The starting design is a helical minibinder of 94 residues that rests its third and fourth helices against a MobA-like NTP transferase domain-containing protein from Pseudomonadota. All structures and effects on binding described here are computed predictions, not measurements.

Target sequence: MGVVLAGGRSSRMGRDKALLHWQGRPLLEHQCATLLAAGVDDVRISGARAHPLAIPDRHPQRGPLGGLSSVVDALGDVALLIVPVDMPRLTPALLARLRTAEACAACVHFADHVLPMRLRVDAETRAALDALMAADDDRARSLRALRQRVGAHALPLSAAETAQLRDCNTQADWDEVQP

Starting design: SSEKEKVLKKYKKKFIEILKDKKPSQISEAFKEYFKERKKAVKELEKKGFSGEDIYEVQSLMDKIFVKLLASKFPKKEEKKKIMSEYAKHNRLD

Backbone model:
């Protein structure tokens, strides 16, 4: 199962980042297509959106972990391949590495990056997620904290692959990466 | 606006007709027909001068309407799962 993290406010650019066009379609649609090309069976969108694949965040103001919690509640025990909406350069080949590496690991990610990640959802993952969601501290409710609780394997990146993880947060960033 | 609502009402009638005699084995076929109609609706909105954001909003609403009609007609858990996977597959290709 692929998941696009498209929740939260996109106010940095004064408009919704997920709806900016990348290669002839909205970035949200582009990221869904990239996940499917990477070999996932299905895709969902984490966020409150008018979209058939959207899973609304039942825990607004709890960051990406709130969105993930809502996805897990809706989908149950399933392996998740999770991408942020603002990394338009991710390729199917790189995501396929993440999908297939370390098959027994609870979580797999690239070195020095929290996202993209693969997460196995099971009773242990749900217990870790529930514990973090109950915490009072905003820093405790993070994807990094979840990764630490379930155990994770980091994959190496080449310089060329590292370029694929560059996010886009300003209009200048978008202008620079357009073909 | 009133123009967007008119387009939604017009095409909802077409979506109902697509599903009239469909069986669960024809969910993929129903989406092929739906996406042809969706493309026509998008072109109609472009001719009326709507922005790309407005058109994507109407398109997203049409997608939700069609998926909802399918899920109402084919309410079994396995059928609903098929509806979602077929939507994602066809939407990627369009």
């Amino acid at each position: 199962m692929g998941v696009v993290l498209a929740g939260g406010r996109s106010s940095r650019m004064g408009r919704d980042k997920a709806l900016l066009h990348w290669q002839g379609r909205p970035l949200l649609e582009h990221q869904c297509a990239t996940l499917l090309a990477a070999g996932v069976d299905d895709v969902r969108i984490s966020g409150a959106r008018a979209h058939p694949l959207a899973i609304p965040d039942r825990h607004p103001q709890r960051g990406p972990l709130g969105g993930l919690s809502s996805v897990v509640d809706a989908l149950g025990d399933v392996a998740l391949l999770i991408v942020p909406v603002d990394m338009p350069r991710l390729t199917p080949a790189l995501l396929a590495r993440l999908r297939t590496a370390e098959a027994c690991a609870a979580c797999v990610h690239f070195a020095d990056h929290v996202l993209p990640m693969r997460l196995r959802v099971d009773a242990e993952t749900r217990a870790a997620l529930d514990a973090l969601m109950a915490a009072d501290d905003d820093r405790a409710r993070s994807l990094r904290a979840l990764r630490q609780r379930v155990g994770a394997h980091a994959l190496p990146l080449s310089a060329a692959e590292t370029a694929q993880l560059r996010d886009c947060n300003t209009q200048a960033d978008w202008d620079e990466v357009q073909p | 606006s009133s123009e967007k609502e008119k387009v939604l009402k017009k095409y909802k009638k077409k979506f109902i007709e697509i599903l009239k005699d469909k069986k669960p084995s024809q969910i993929s076929e129903a989406f092929k027909e739906y996406f042809k109609e969706r493309k026509k609706a998008v072109k109609e909105l472009e001719k009326k001068g709507f922005s790309g954001e407005d058109i994507y909003e109407v398109q997203s609403l049409m997608d939700k309407i069609f998926v909802k009609l399918l899920a109402s007609k084919f309410p079994k858990k396995e059928e609903k799962k098929k509806i979602m996977s077929e939507y994602a597959k066809h939407n990627r290709l369009d």

From binder helix 3, Tyr56 lies against target Leu19, Pro26 and Glu29, while Ser60, Asp63 and Val67 line the target loop spanning Ala50 to Leu53. Helix 4 meets that loop through Met84 and Tyr87, and further along, Asn91 and Arg92 reach target Arg25 and the helix bearing Glu29 and Ala33. Each round compares one swap with the parent sequence, the best design up to that point.

Round 1 puts phenylalanine in place of Val67, and the predicted interaction with the target suffers badly. Valine, on helix 3, sits against target Pro52, whereas the variant cannot be placed reliably. The space beside the proline may be too tight for an aromatic ring.

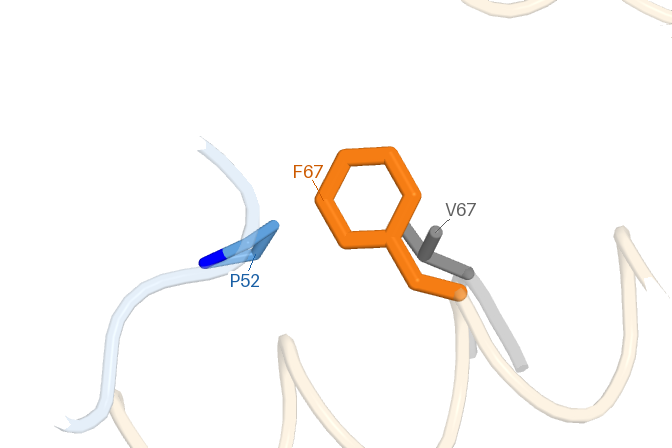
Phenylalanine (orange) in place of Val67 (gray), overlaid on the parent pose, with target Pro52 (blue). The close-ups each come from a single predicted structure, whose polar contacts are dashed; the text counts only contacts that most of the models share.

Round 2 tries lysine in place of Ser85: predicted binding stays put. The helix 4 serine only grazes target Asp42, and lysine lies more fully against it. Despite the opposite charges, the added contact brings no evident benefit, and serine stays.

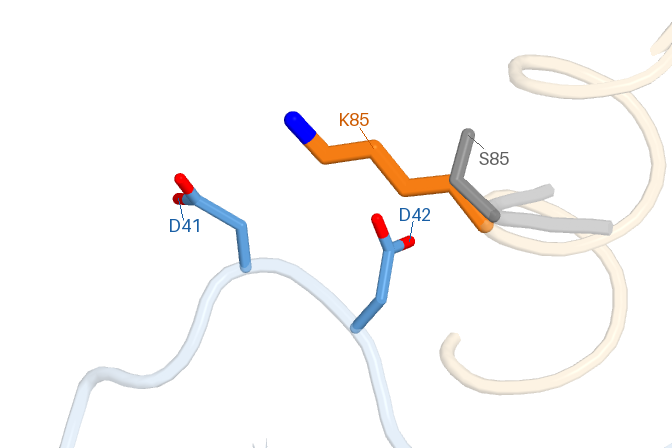
Lysine in place of Ser85, with target Asp41 and Asp42.

In round 3, glutamate in place of Tyr56 appears to leave the modelled binder far worse at binding the target. Tyrosine covers target Leu19 and Pro26 and both touches and hydrogen-bonds to Glu29. The variant has no dependable pose, plausibly because glutamate removes the ring and brings a negative charge toward an acidic residue.

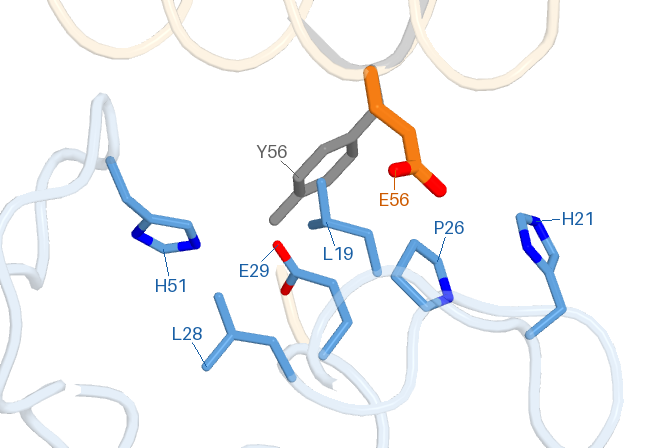
Glutamate in place of Tyr56, overlaid on the parent pose, with target residues including Leu19, Pro26 and Glu29.

Round 4 concerns valine in place of Asp63: predicted binding worsens sharply. Aspartate on helix 3 rests against target Pro52, and with valine the binder's position becomes uncertain. That contact alone does not explain so large a loss.

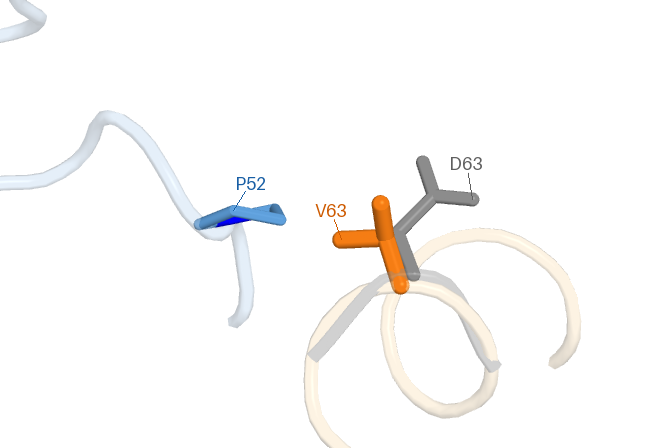
Valine in place of Asp63, overlaid on the parent pose beside target Pro52.

With leucine in place of Asp63 in round 5, the computed interaction suffers heavily. Again no clear arrangement against target Pro52 emerges. Leucine suits a helix better than valine does, so their shared result suggests that the site prefers aspartate's polarity or shape to a branched hydrocarbon.

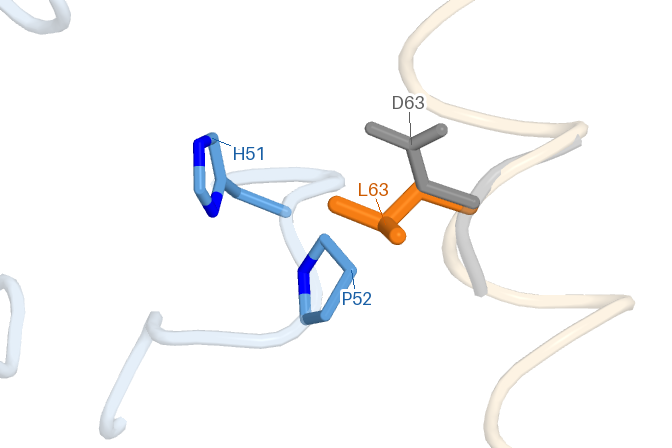
Leucine in place of Asp63, overlaid on the parent pose, with target His51 and Pro52.

Round 6 tries asparagine in place of Asp94: predicted binding goes up. Either residue, on the binder's terminal loop, only brushes target Arg25, but binder Asn91 gains a backbone hydrogen bond to that arginine. Removing a charge may let the chain's end settle differently. This variant becomes the parent sequence.

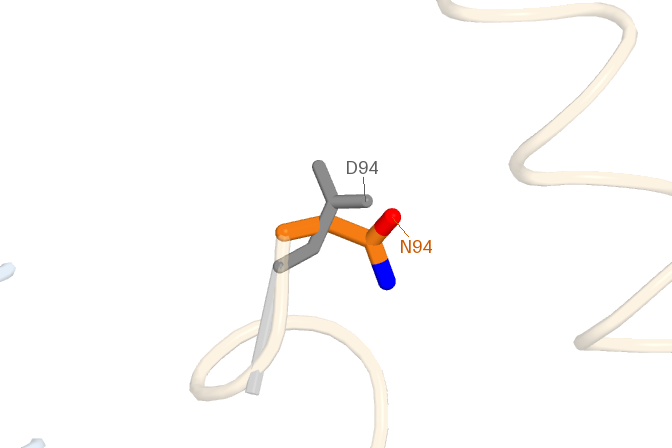
Asparagine in place of Asp94, with no target residue near enough to draw.

In round 7, methionine in place of Val67 appears to make the modelled binder much worse at binding. Valine's contact with target Pro52 gives way to an unresolved placement. Since flexible methionine fares like rigid phenylalanine, the likely limit is side-chain size.

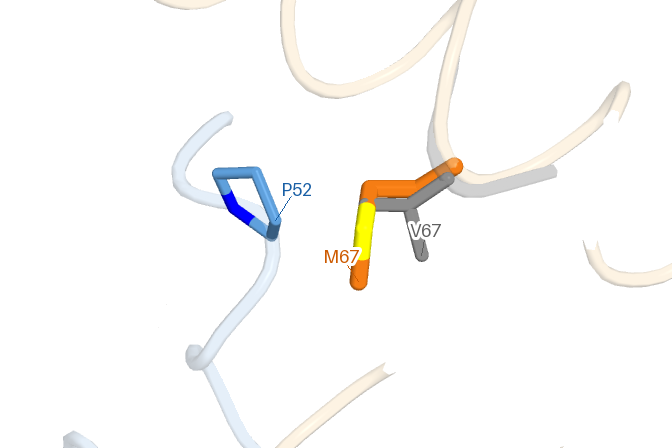
Methionine in place of Val67, with target Pro52.

Round 8 concerns phenylalanine in place of Met84: predicted binding holds. In the parent sequence, this helix 4 methionine touches target Arg44, Pro52 and Leu53. The ring keeps Arg44 and Leu53 but gives up Pro52, suggesting some freedom in hydrophobic shape here. Methionine is retained.

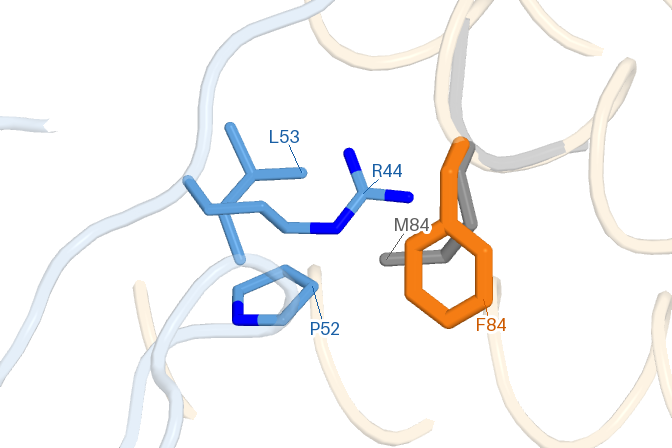
Phenylalanine in place of Met84, with target Arg44, Pro52 and Leu53.

Round 9 puts isoleucine in place of Lys64, and the predicted interaction benefits. Lysine on helix 3 hardly reaches target Pro52, whereas isoleucine nestles against Ala50, His51 and Pro52. Binder Ser60 loses its hydrogen bond to the backbone of target Ala50, but the new nonpolar packing seems to outweigh that. The swap joins Asn94 in the parent sequence.

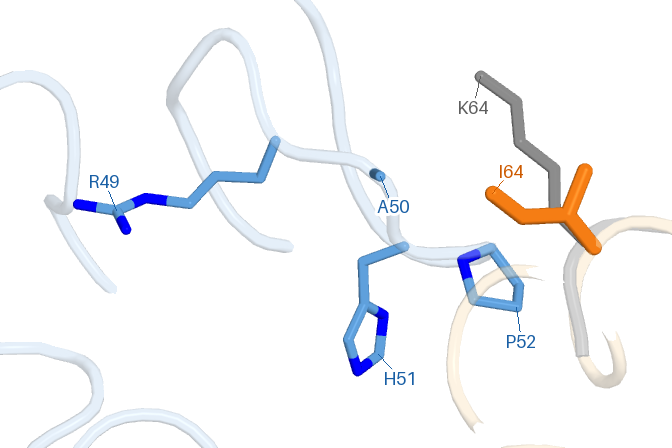
Isoleucine in place of Lys64, with target Arg49, Ala50, His51 and Pro52.

Round 10 tries leucine in place of the binder's Glu53: computed binding stays about level. This helix 3 position trades a glancing contact with target Arg15 for packing against target Leu19. Pairing the leucines yields no clear gain, and the swap is not kept.

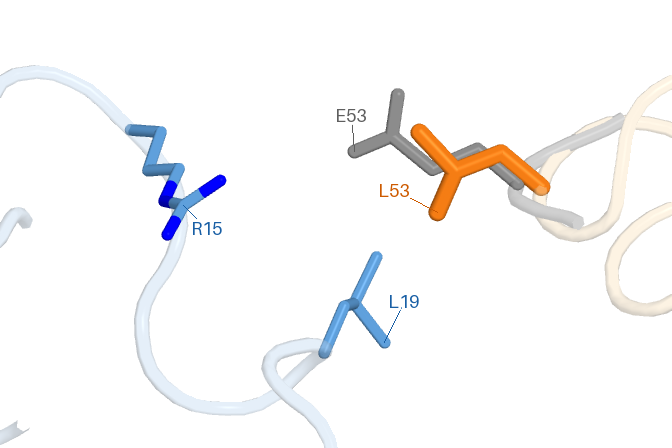
Leucine in place of binder Glu53, with target Arg15 and Leu19.

In round 11, lysine in place of Arg92 appears to leave the modelled binder worse at binding. Both residues, on helix 4, make a backbone hydrogen bond to target Arg25 and lie across Ala33, Leu36 and Ala37. Charge and contacts are preserved, so neither accounts for the decline.

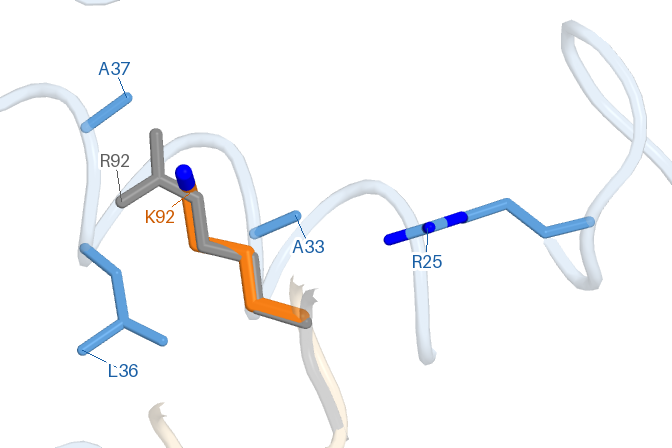
Lysine in place of Arg92, with target Arg25, Ala33, Leu36 and Ala37.

Round 12 concerns phenylalanine in place of Ile64: predicted binding worsens greatly. The ring keeps target Ala50 and His51 but loses Pro52, and the binder shifts. Its Ser60 regains the bond to target Ala50 and its Met84 meets Pro52, but its Tyr87 leaves His51, and its Arg92 loses both the Arg25 bond and the Ala33 contact. The ring probably cannot fit where isoleucine does without displacing helix 4.

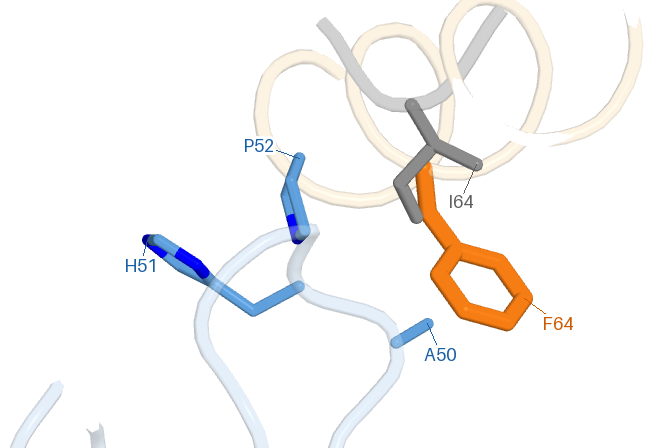
Phenylalanine in place of Ile64, with target Ala50, His51 and Pro52.

With alanine in place of Arg92 in round 13, the computed interaction benefits. Alanine keeps the backbone hydrogen bond to target Arg25 and the packing against Ala33, while giving up Leu36 and Ala37. A small, helix-favoring residue may sit more easily near target Arg25 than either long, positive side chain. Ala92 is carried into the parent sequence.

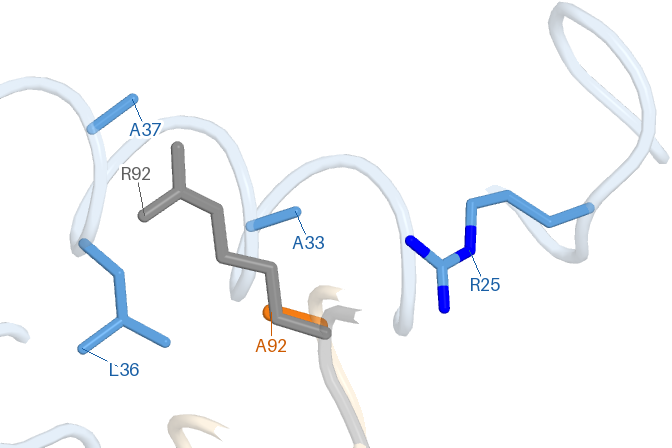
Alanine in place of Arg92, with target Arg25, Ala33, Leu36 and Ala37.

Round 14 tries arginine in place of Lys81: predicted binding is essentially unchanged. From helix 4, both positive side chains merely skim target Asp42, which fits a position at the rim of the interface. Lysine stays.

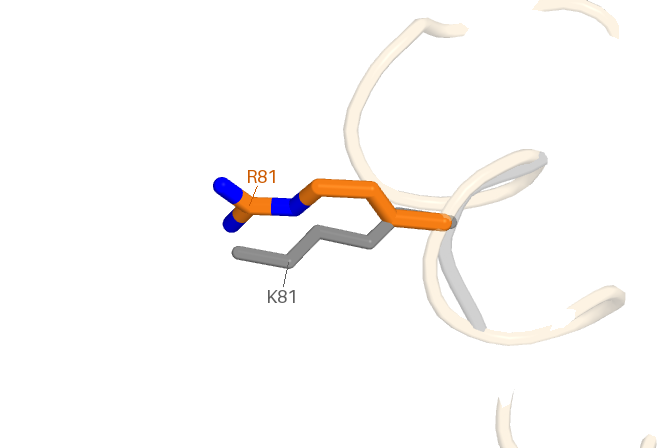
Arginine in place of Lys81, with no target residue near enough to draw.

In round 15, tryptophan in place of Ala88 appears to make the modelled binder far worse at binding. Alanine's methyl group tucks against target Leu53, and the variant finds no convincing position. Helix 4 probably passes too close to the target here to admit so large a ring system.

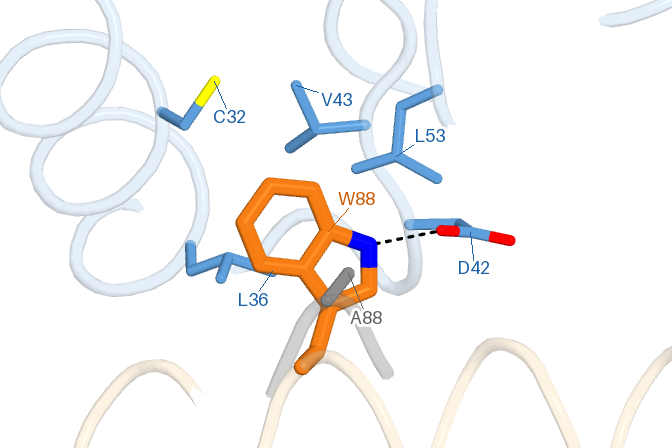
Tryptophan in place of Ala88, with target Cys32, Leu36, Asp42, Val43 and Leu53.

Round 16 concerns valine in place of Asn91: predicted binding worsens steeply. Asparagine on helix 4 hydrogen-bonds to target Glu29, which valine can only lean against. Binder Tyr56 also loses its bond and packing with Glu29, binder Asp63 ends up near that like charge, and binder Met84 exchanges target Arg44 for Pro52. Depriving the carboxylate of its polar partners is the likely cost.

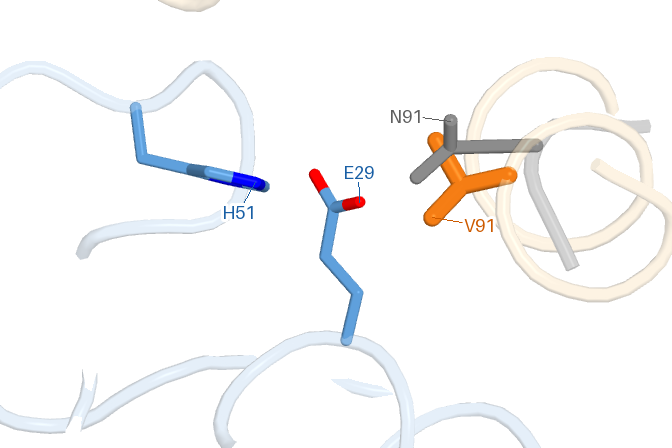
Valine in place of Asn91, with target Glu29 and His51.

Round 17 puts glutamine in place of Tyr87, and the predicted interaction suffers severely. The helix 4 tyrosine spans target His51, Pro52 and Leu53, and without it no trustworthy pose emerges. Glutamine presumably lacks the broad, flat face needed to cover this loop.

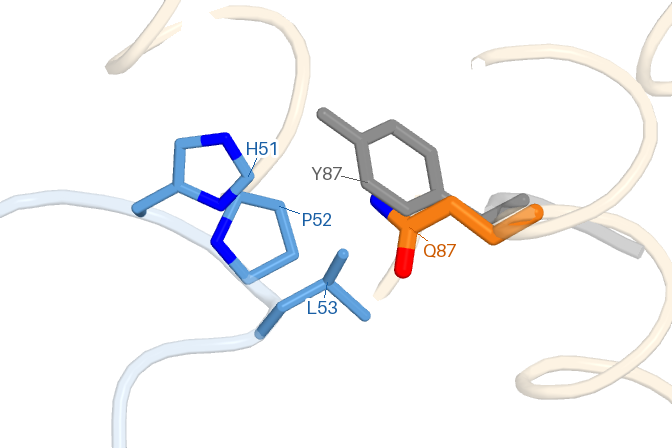
Glutamine in place of Tyr87, overlaid on the parent pose, with target His51, Pro52 and Leu53.

The best design in the series is the round 13 variant, carrying Ile64, Ala92 and Asn94. It is predicted to bind far better than the starting design, and its interface is modelled with confidence.

Final design: SSEKEKVLKKYKKKFIEILKDKKPSQISEAFKEYFKERKKAVKELEKKGFSGEDIYEVQSLMDIIFVKLLASKFPKKEEKKKIMSEYAKHNALN

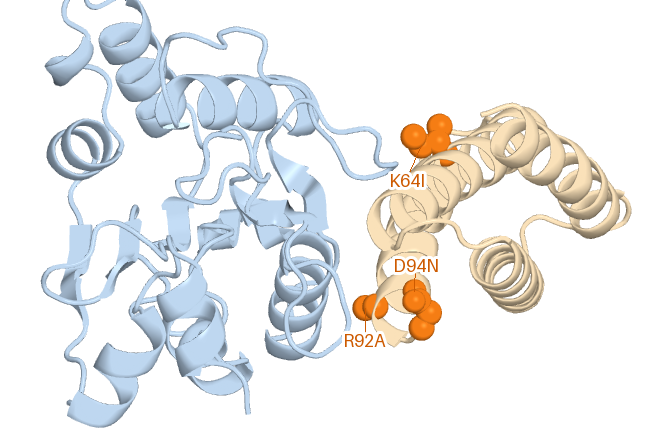
The final complex, with the target pale blue, the binder pale orange and side chains that differ from the start as orange spheres.

Against this target, the predictions favor a close fit around the loop from Ala50 to Leu53. On the binder, that means an aromatic Tyr87, a medium-sized aliphatic Ile64, a compact Val67 and a small Ala88, with aspartate preferred to valine or leucine at 63. They also favor hydrogen-bonding partners for target Glu29, supplied by binder Asn91 and Tyr56, whose ring also covers target Leu19 and Pro26. Near target Arg25, alanine does best of the residues tried at binder position 92, where the backbone makes the hydrogen bond, and neutral asparagine beats aspartate at 94.

Binder positions 53, 81, 84 and 85 accept the swaps tried with little predicted change. What the predictions argue against is extra bulk at 64, 67 or 88, trading the rings at 56 or 87 for smaller polar side chains, and placing a nonpolar residue at 91 against the target's Glu29.